# Substitutions in a minibinder against a PTS EIIA type-2 domain

The target is a PTS EIIA type-2 domain-containing protein from Vibrionaceae.

Target sequence: MKTVFHPEHILLDTTSTTQAEVFAFIAAKAHERGYVEDADAFAAGLQARELHGSTGLMGGMAIPHCKHGTVKHAGAFVVRFSHPIEWETMDEQPVTTVISLTIPESGDTDNLRMLGALSRCMMRKPFRDTLQSGNADDVQNAIASAIA

Starting binder sequence: MELRLYLFRIWLDDGYPKLRERVEANGGSVEVGAYEAPHYKVYFHAELDSKGKIHIYIVIVGLYLDSMSEEERRELYEEAIEKARELVEEALR

Computed backbone of the complex, before any changes:
């Protein structure tokens, strides 16, 4: 059973220093958990999507996402980085945490609702704080509440 | 259809005392508007920076037809931004 979010989707990335490395990390983890069939294709998809318009928000957060045929299940992954990542953001701060979305090619109404709800919630500092440093239960409750 | 997210910041001059009062009353940051169209959603968030200037952060999440050209996407997007400016001007001046 693949849910959109699971506490095992909270990940610490201690090695990435660039956006491209972050996308590779996310894709590998989504693949390992059965959310995407082809990790390299999803990583390339995240990169291509980012070129159409940055997903960097504010307060150290970004929401990299990709709608792609390699995605088997909608998923949300919270990745916290040990190194600040250079990223075009609305407040010109680097990124230290993302919530990344695997988006199937079907279910466009649900996909729009999910990305919209998460993007809206991420504009609030308490929500960002929870993703950046909250425990697994708090993160799960916040995300479930946002996309319900 | 393609799922897209567009993120913008605009700066406001000092001519918005009602908005400033509202932002200050909400700890320096507040959602100031939202609207929904058939294929996109727009959210507006006002925030004070460290210099006391108000930023409007605009989030547009939308679905676009696969055949839509770059020009058509730009027009839809500019329409959403113009709506955002109108809401700020009308409601928060």
């Amino acid at each position: 059973m693949k849910t959109v979010f699971h506490p095992e989707h909270i990940l610490l990335d201690t090695t990435s220093t660039t956006q491209a490395e972050v996308f590779a990390f996310i894709a590998a983890k989504a693949h390992e958990r059965g959310y995407v069939e082809d990790a390299d294709a999803f990583a390339a998809g995240l990169q291509a999507r980012e070129l159409h318009g940055s997903t960097g928000l504010m307060g150290g957060m970004a929401i990299p996402h990709c709608k792609h045929g390699t995605v088997k299940h909608a998923g949300a992954f919270v990745v916290r980085f040990s190194h600040p990542i250079e990223w075009e953001t609305m407040d010109e701060q680097p990124v230290t945490t993302v919530i990344s979305l695997t988006i199937p090619e079907s279910g466009d109404t649900d996909n729009l609702r999910m990305l919209g709800a998460l993007s809206r919630c991420m504009m609030r500092k308490p929500f960002r704080d929870t993703l950046q440093s909250g425990n697994a239960d708090d993160v799960q409750n916040a995300i479930a509440s946002a996309i319900a | 259809m393609e799922l897209r997210l567009y993120l913008f910041r605009i700066w406001l001059d000092d001519g918005y005392p009602k908005l400033r009062e509202r932002v200050e009353a909400n700890g320096g940051s507040v959602e100031v508007g939202a609207y929904e169209a058939p294929h996109y959603k727009v959210y507006f968030h006002a925030e004070l920076d460290s210099k006391g200037k108000i930023h409007i952060y605009i989030v547009i999440v939308g679905l676009y037809l696969d055949s839509m050209s770059e020009e058509e996407r730009r027009e839809l997007y500019e329409e959403a931004i113009e709506k955002a400016r109108e809401l700020v001007e009308e409601a928060l001046r």

All structures and binding effects described here are computed predictions, not measurements.

## L5Q and E31Q

Q: What happens with glutamine at both binder L5 in strand 1 and E31 in strand 2?

A: Predicted affinity is far lower, so the starting design remains the parent, the best design so far. There, L5 rests against target H65, its backbone hydrogen-bonds to target R49, and E31 forms a salt bridge with target R120. The variant cannot be placed reliably on the target. Losing hydrophobic contact, charge pairing or both may be responsible.

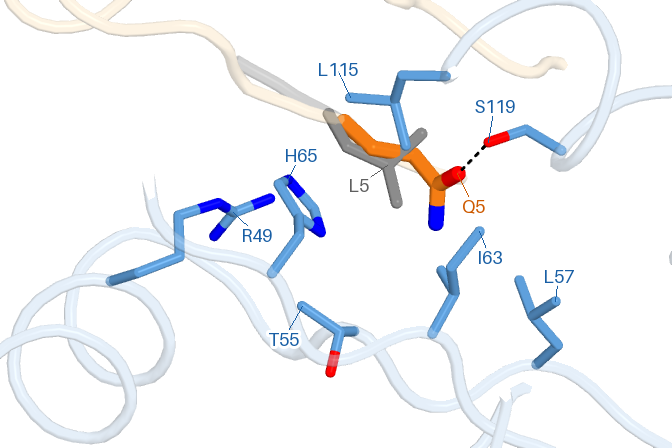
L5Q, with the old side chain in gray, the new one in orange and target residues, including R49 and H65, in blue. Only one of the repeated predictions is pictured each time, with dashes for its possible hydrogen bonds; some don't hold up in repeat predictions, and the text doesn't count them.

## H45N

Q: How does asparagine compare with the binder's H45 in strand 3?

A: The predicted effect is positive, and H45N is carried forward. Histidine lies against target M123. Asparagine keeps that contact and adds a hydrogen bond to the M123 backbone. A smaller polar side chain may simply fit better here.

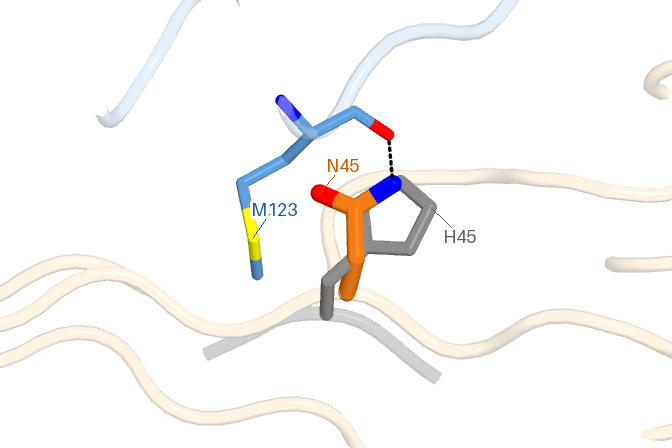
H45N beside target M123.

## Y57F

Q: What follows from removing the hydroxyl of binder Y57 in strand 4?

A: Computed binding goes down sharply, and tyrosine stays. Phenylalanine still meets target M58 and M90 but loses M123, while binder K41 loses target L112. The hydroxyl has no identified hydrogen bond, so its role is uncertain, though it may help position the ring.

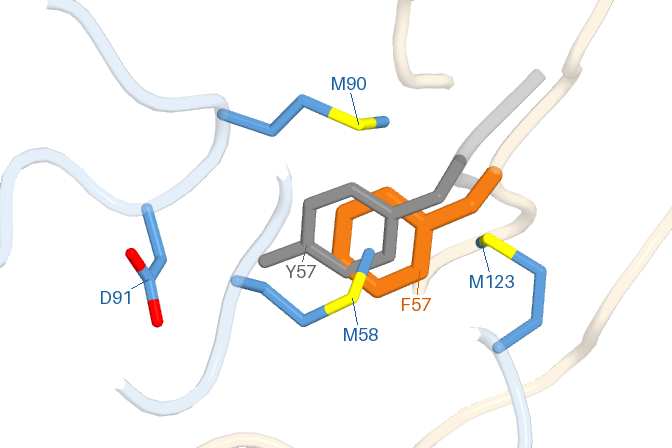
Y57F with target M58, M90, D91 and M123.

## S29D and F44L

Q: How does the binder respond to S29D in strand 2 with F44L in strand 3?

A: The variant scores far above the parent and replaces it. Serine only grazes target M123 and K125, whereas aspartate sits against target R124, forms a salt bridge with it and hydrogen-bonds to the K125 backbone. Binder position 44 hardly reaches M123 either way. Elsewhere, binder L5 gains target T55, binder Y57 gains target D91, and binder L63 loses target D108. The charge pair is a plausible cause, but neither substitution is tested alone.

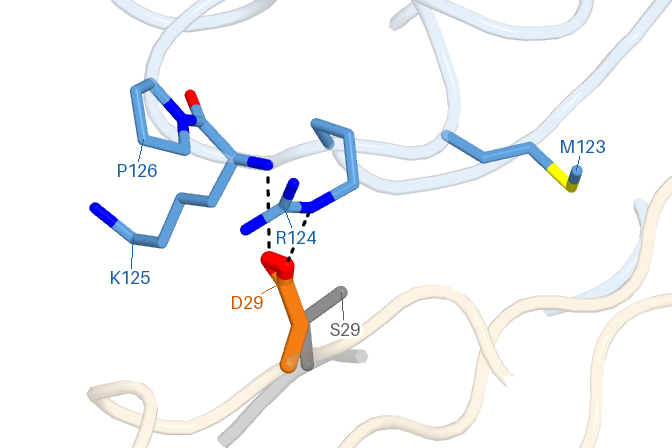
S29D with target M123, R124, K125 and P126.

## L3W and Y43Q

Q: What do L3W in binder strand 1 and Y43Q in strand 3 do together?

A: They are predicted to be strongly deleterious and are dropped. In the parent, L3 nestles among target I103, N111, L112 and L115, and Y43 covers target G116 and R120. No dependable arrangement emerges for the variant. Tryptophan may be too bulky, or glutamine may be a poor replacement for a flat ring.

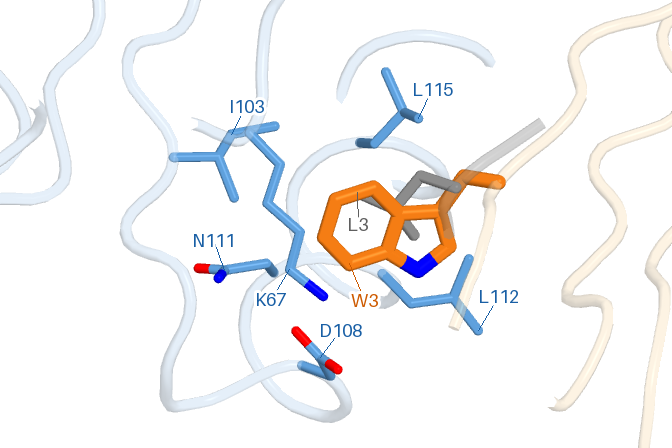
L3W with target residues including I103, N111, L112 and L115.

## F8W

Q: Does a larger ring at binder F8 in strand 1 matter?

A: The substitution is predicted to be neutral, and the parent stands. Either ring only brushes target M90. Binder L3 loses target I103 at no evident cost.

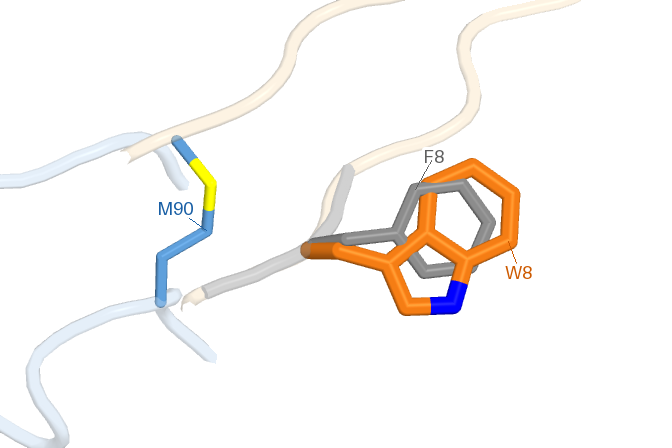
F8W near target M90.

## L3P and D29S

Q: What happens when binder strand 1 takes L3P and strand 2 reverts through D29S?

A: Predicted affinity is lower, so neither is kept. Proline retains target L115 but gives up leucine's contacts with I103, N111 and L112. Serine loses the salt bridge to target R124 and the hydrogen bond to the K125 backbone. Either loss could matter, and proline also tends to disrupt strands.

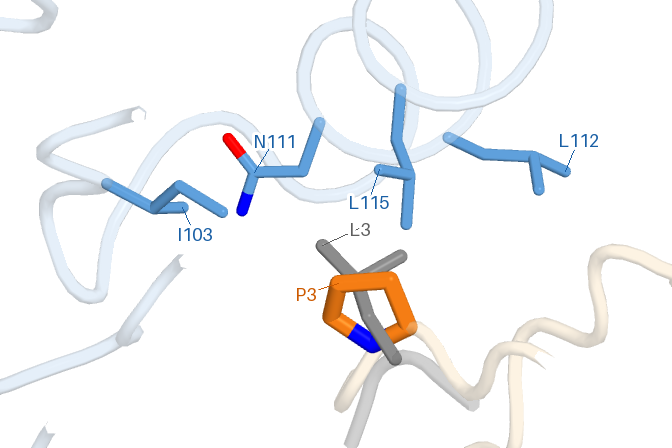
L3P with target I103, N111, L112 and L115.

## L5Y and N45W

Q: How do aromatic side chains fare at binder positions 5 and 45, in strands 1 and 3?

A: The variant scores far below the parent and is set aside. Tyrosine keeps target T55 and H65, adds L57, I63 and L115, and hydrogen-bonds to S119. Tryptophan keeps the hydrogen bond to the target's M123 backbone and reaches R124. However, binder D29 loses its salt bridge to R124, and binder L3 loses target L115. The large rings may displace their neighbors, though their separate effects are unknown.

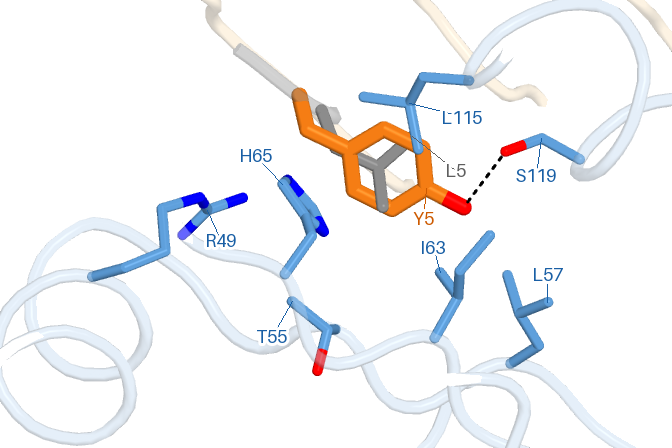
L5Y with target residues including T55, L57, I63, H65, L115 and S119.

## E2A

Q: What is the effect of trimming binder E2 in strand 1 to alanine?

A: Computed binding is about the same, and the parent is retained. Glutamate's marginal contact with target K67 disappears, while binder L63 regains target D108. This charge seems to contribute little.

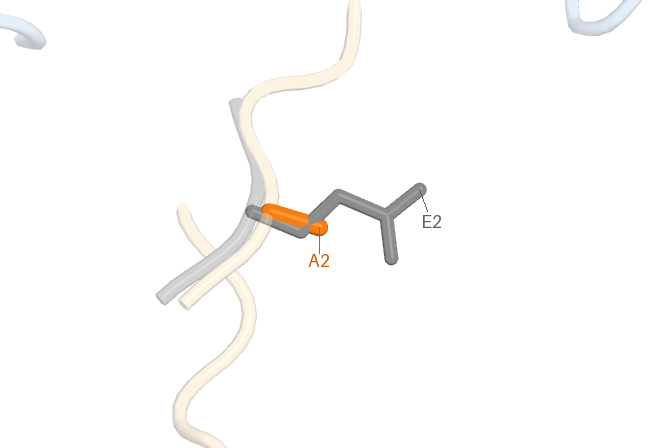
E2A, with no target residue close enough to be drawn.

## H39M

Q: How does methionine fare in place of the binder's loop residue H39?

A: It scores level with the parent and is not adopted. Both side chains only skim target L112, which may explain the indifference.

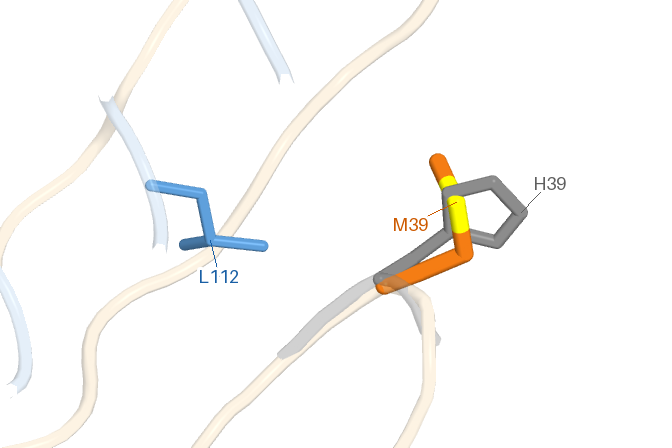
H39M near target L112.

## M1N and W11R

Q: What comes of M1N at the binder's N terminus with W11R in strand 1?

A: Predicted affinity is higher, and this variant becomes the parent. Asparagine preserves methionine's backbone hydrogen bond to target K67 and its contact with target D108, and adds a hydrogen bond to D108. Binder L63 also gains D108, while binder L3 loses target L115. An amide suits this acidic neighbor. Position 11 has no lasting target contact before or after, but an indirect contribution from W11R cannot be excluded.

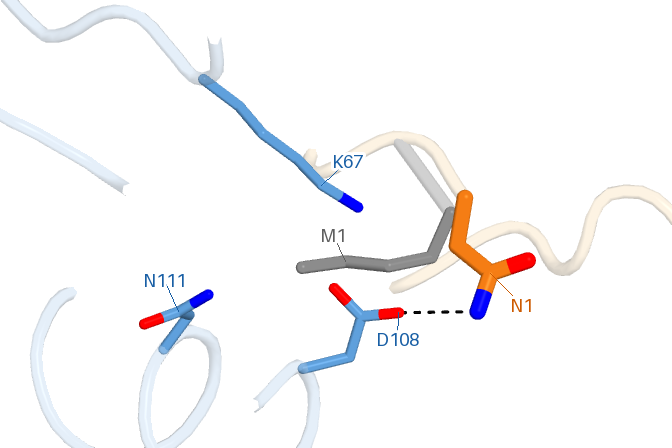
M1N with target K67, D108 and N111.

## R4E and N45S

Q: Where does the binder stand with R4E in strand 1 and N45S in strand 3?

A: The predicted effect is neutral, and neither is carried forward. Arginine scarcely meets target H52, whereas glutamate lies against it and makes a hydrogen bond. Serine still touches target M123 but loses the hydrogen bond to its backbone. The changes may cancel, or both may be minor.

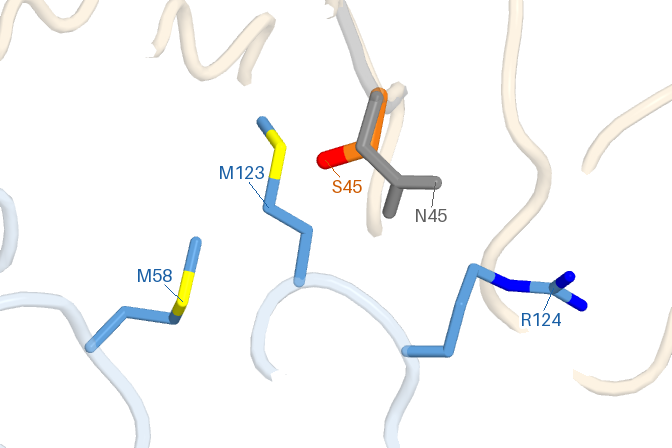
N45S with target M58, M123 and R124.

## R9K and V61E

Q: What results from R9K in binder strand 1 together with V61E in strand 4?

A: Computed binding goes down, and the parent stays. Arginine lies along target M90, hydrogen-bonds to its backbone and pairs with target E92, while the shorter lysine only grazes M90 and D91. Valine contacts target L112, L115 and G116, but glutamate keeps only G116. Binder N1 also loses target D108, and binder L3 trades target I103 for L115. Losing arginine's bonds and putting a charge beside leucines are both plausible costs.

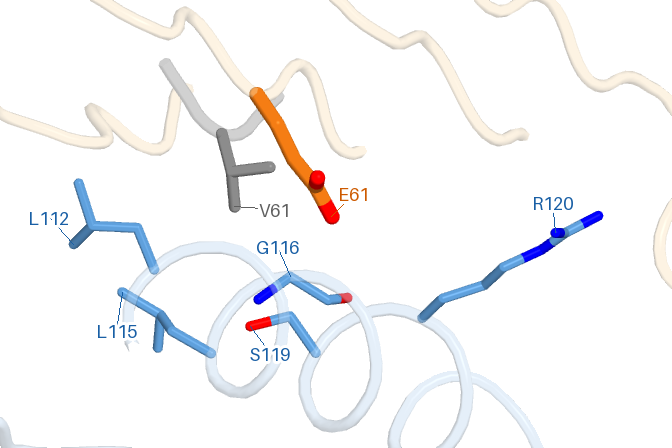
V61E with target L112, L115, G116, S119 and R120.

## F8Y and N45S

Q: How does N45S in binder strand 3 fare alongside F8Y in strand 1?

A: Predicted affinity is essentially unchanged, so the parent is kept. Tyrosine, like phenylalanine, hardly reaches target M90. Serine again holds target M123 without the backbone hydrogen bond, suggesting that compact size matters more at position 45 than that bond does.

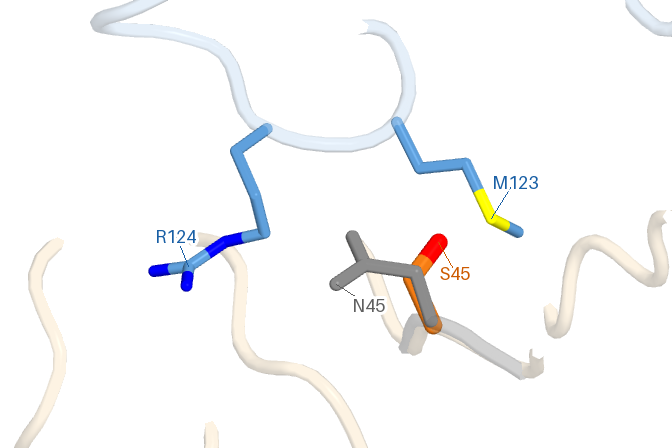
N45S beside target M123 and R124.

## A34S

Q: What does adding a hydroxyl to binder A34 in strand 2 do?

A: Computed binding holds steady, and alanine stays. Both short side chains make only glancing contact with target R120.

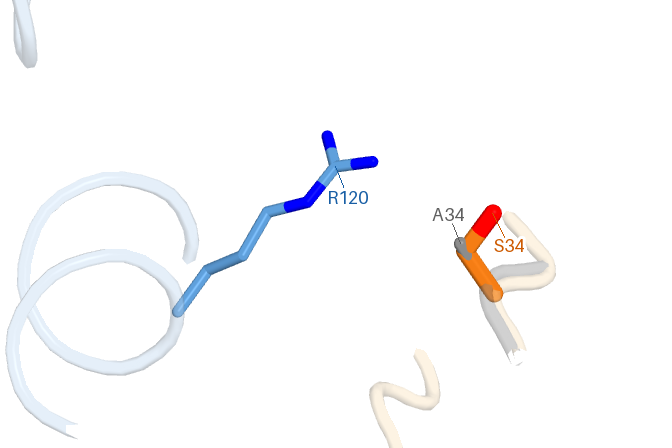
A34S near target R120.

## L5M

Q: How does methionine compare with binder L5 in strand 1?

A: The two score about equally, and leucine remains. Methionine keeps target H65 and exchanges T55 for I63 and L115, while binder L63 loses target L112. The site appears to tolerate a flexible hydrophobic side chain of similar size.

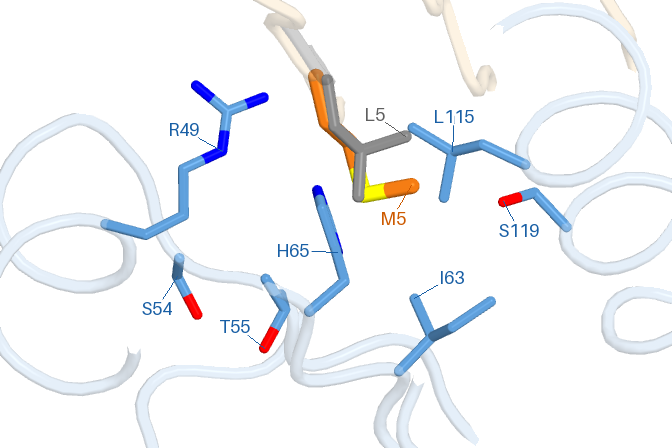
L5M with target residues including T55, I63, H65 and L115.

## A34E and H39V

Q: What happens with A34E in binder strand 2 and H39V in the loop?

A: The pair is predicted to be neutral and is not kept. Valine, like histidine, only skims target L112. Glutamate reaches farther than alanine and forms a salt bridge with target R120. Binder E31 and E36 already pair with that arginine, so another acid may add little.

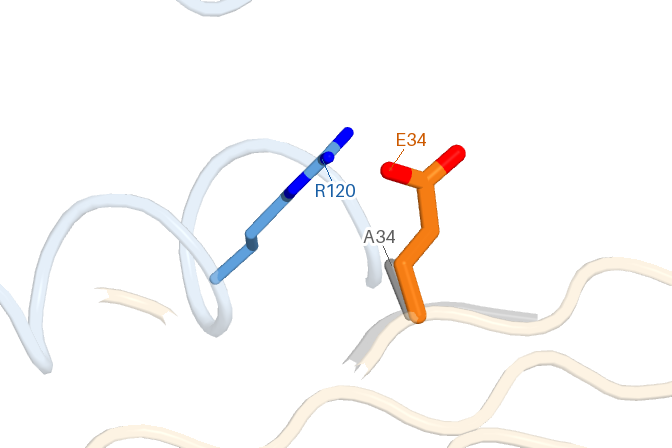
A34E beside target R120.

## The final design

The best design carries M1N, W11R, S29D, F44L and H45N. Its predicted affinity is far higher than that of the start, and its interface is modelled with confidence.

Final binder sequence: NELRLYLFRIRLDDGYPKLRERVEANGGDVEVGAYEAPHYKVYLNAELDSKGKIHIYIVIVGLYLDSMSEEERRELYEEAIEKARELVEEALR

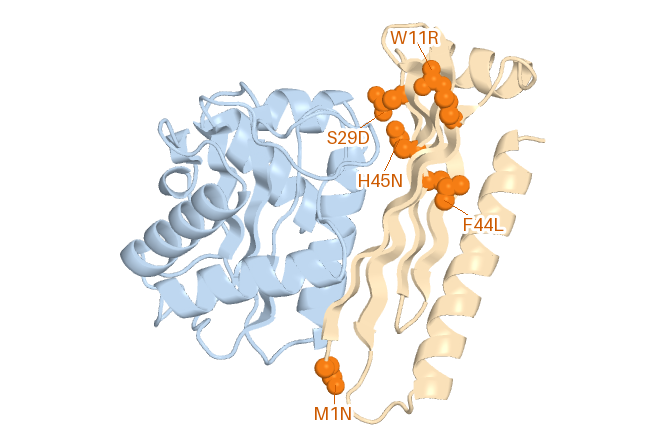
The final complex, with the target in pale blue, the binder in pale orange and side chains that differ from the start as orange spheres.

## What this target wants from a binder

The predictions favor a sheet with medium-sized hydrophobic side chains at its center. Binder L3, V61 and L63 gather around target L112, binder L5 and L7 cover target T55, H65 and L57, and binder V59 meets target M123. Binder Y43 lies over target G116 and R120. At binder position 57, beside target M58 and M90, tyrosine is strongly preferred to phenylalanine.

Around this center, the predictions favor complementary polar groups. Binder D29 pairs with target R124, binder E31 and E36 with target R120, binder E47 with target R128, and binder R9 with target E92. A compact polar residue suits position 45, and asparagine at position 1 can bond to target D108. Only the preferences at 45 and 57 rest on single substitutions; the others are inferred from paired substitutions or modelled contacts.

Those pairs suggest avoiding large rings at binder positions 3, 5 and 45, proline at 3, glutamine at 5 or 43, glutamate at 61, and the loss of R9, D29 or E31. Extra contacts alone do not ensure higher predicted affinity, especially when existing ones are lost in exchange.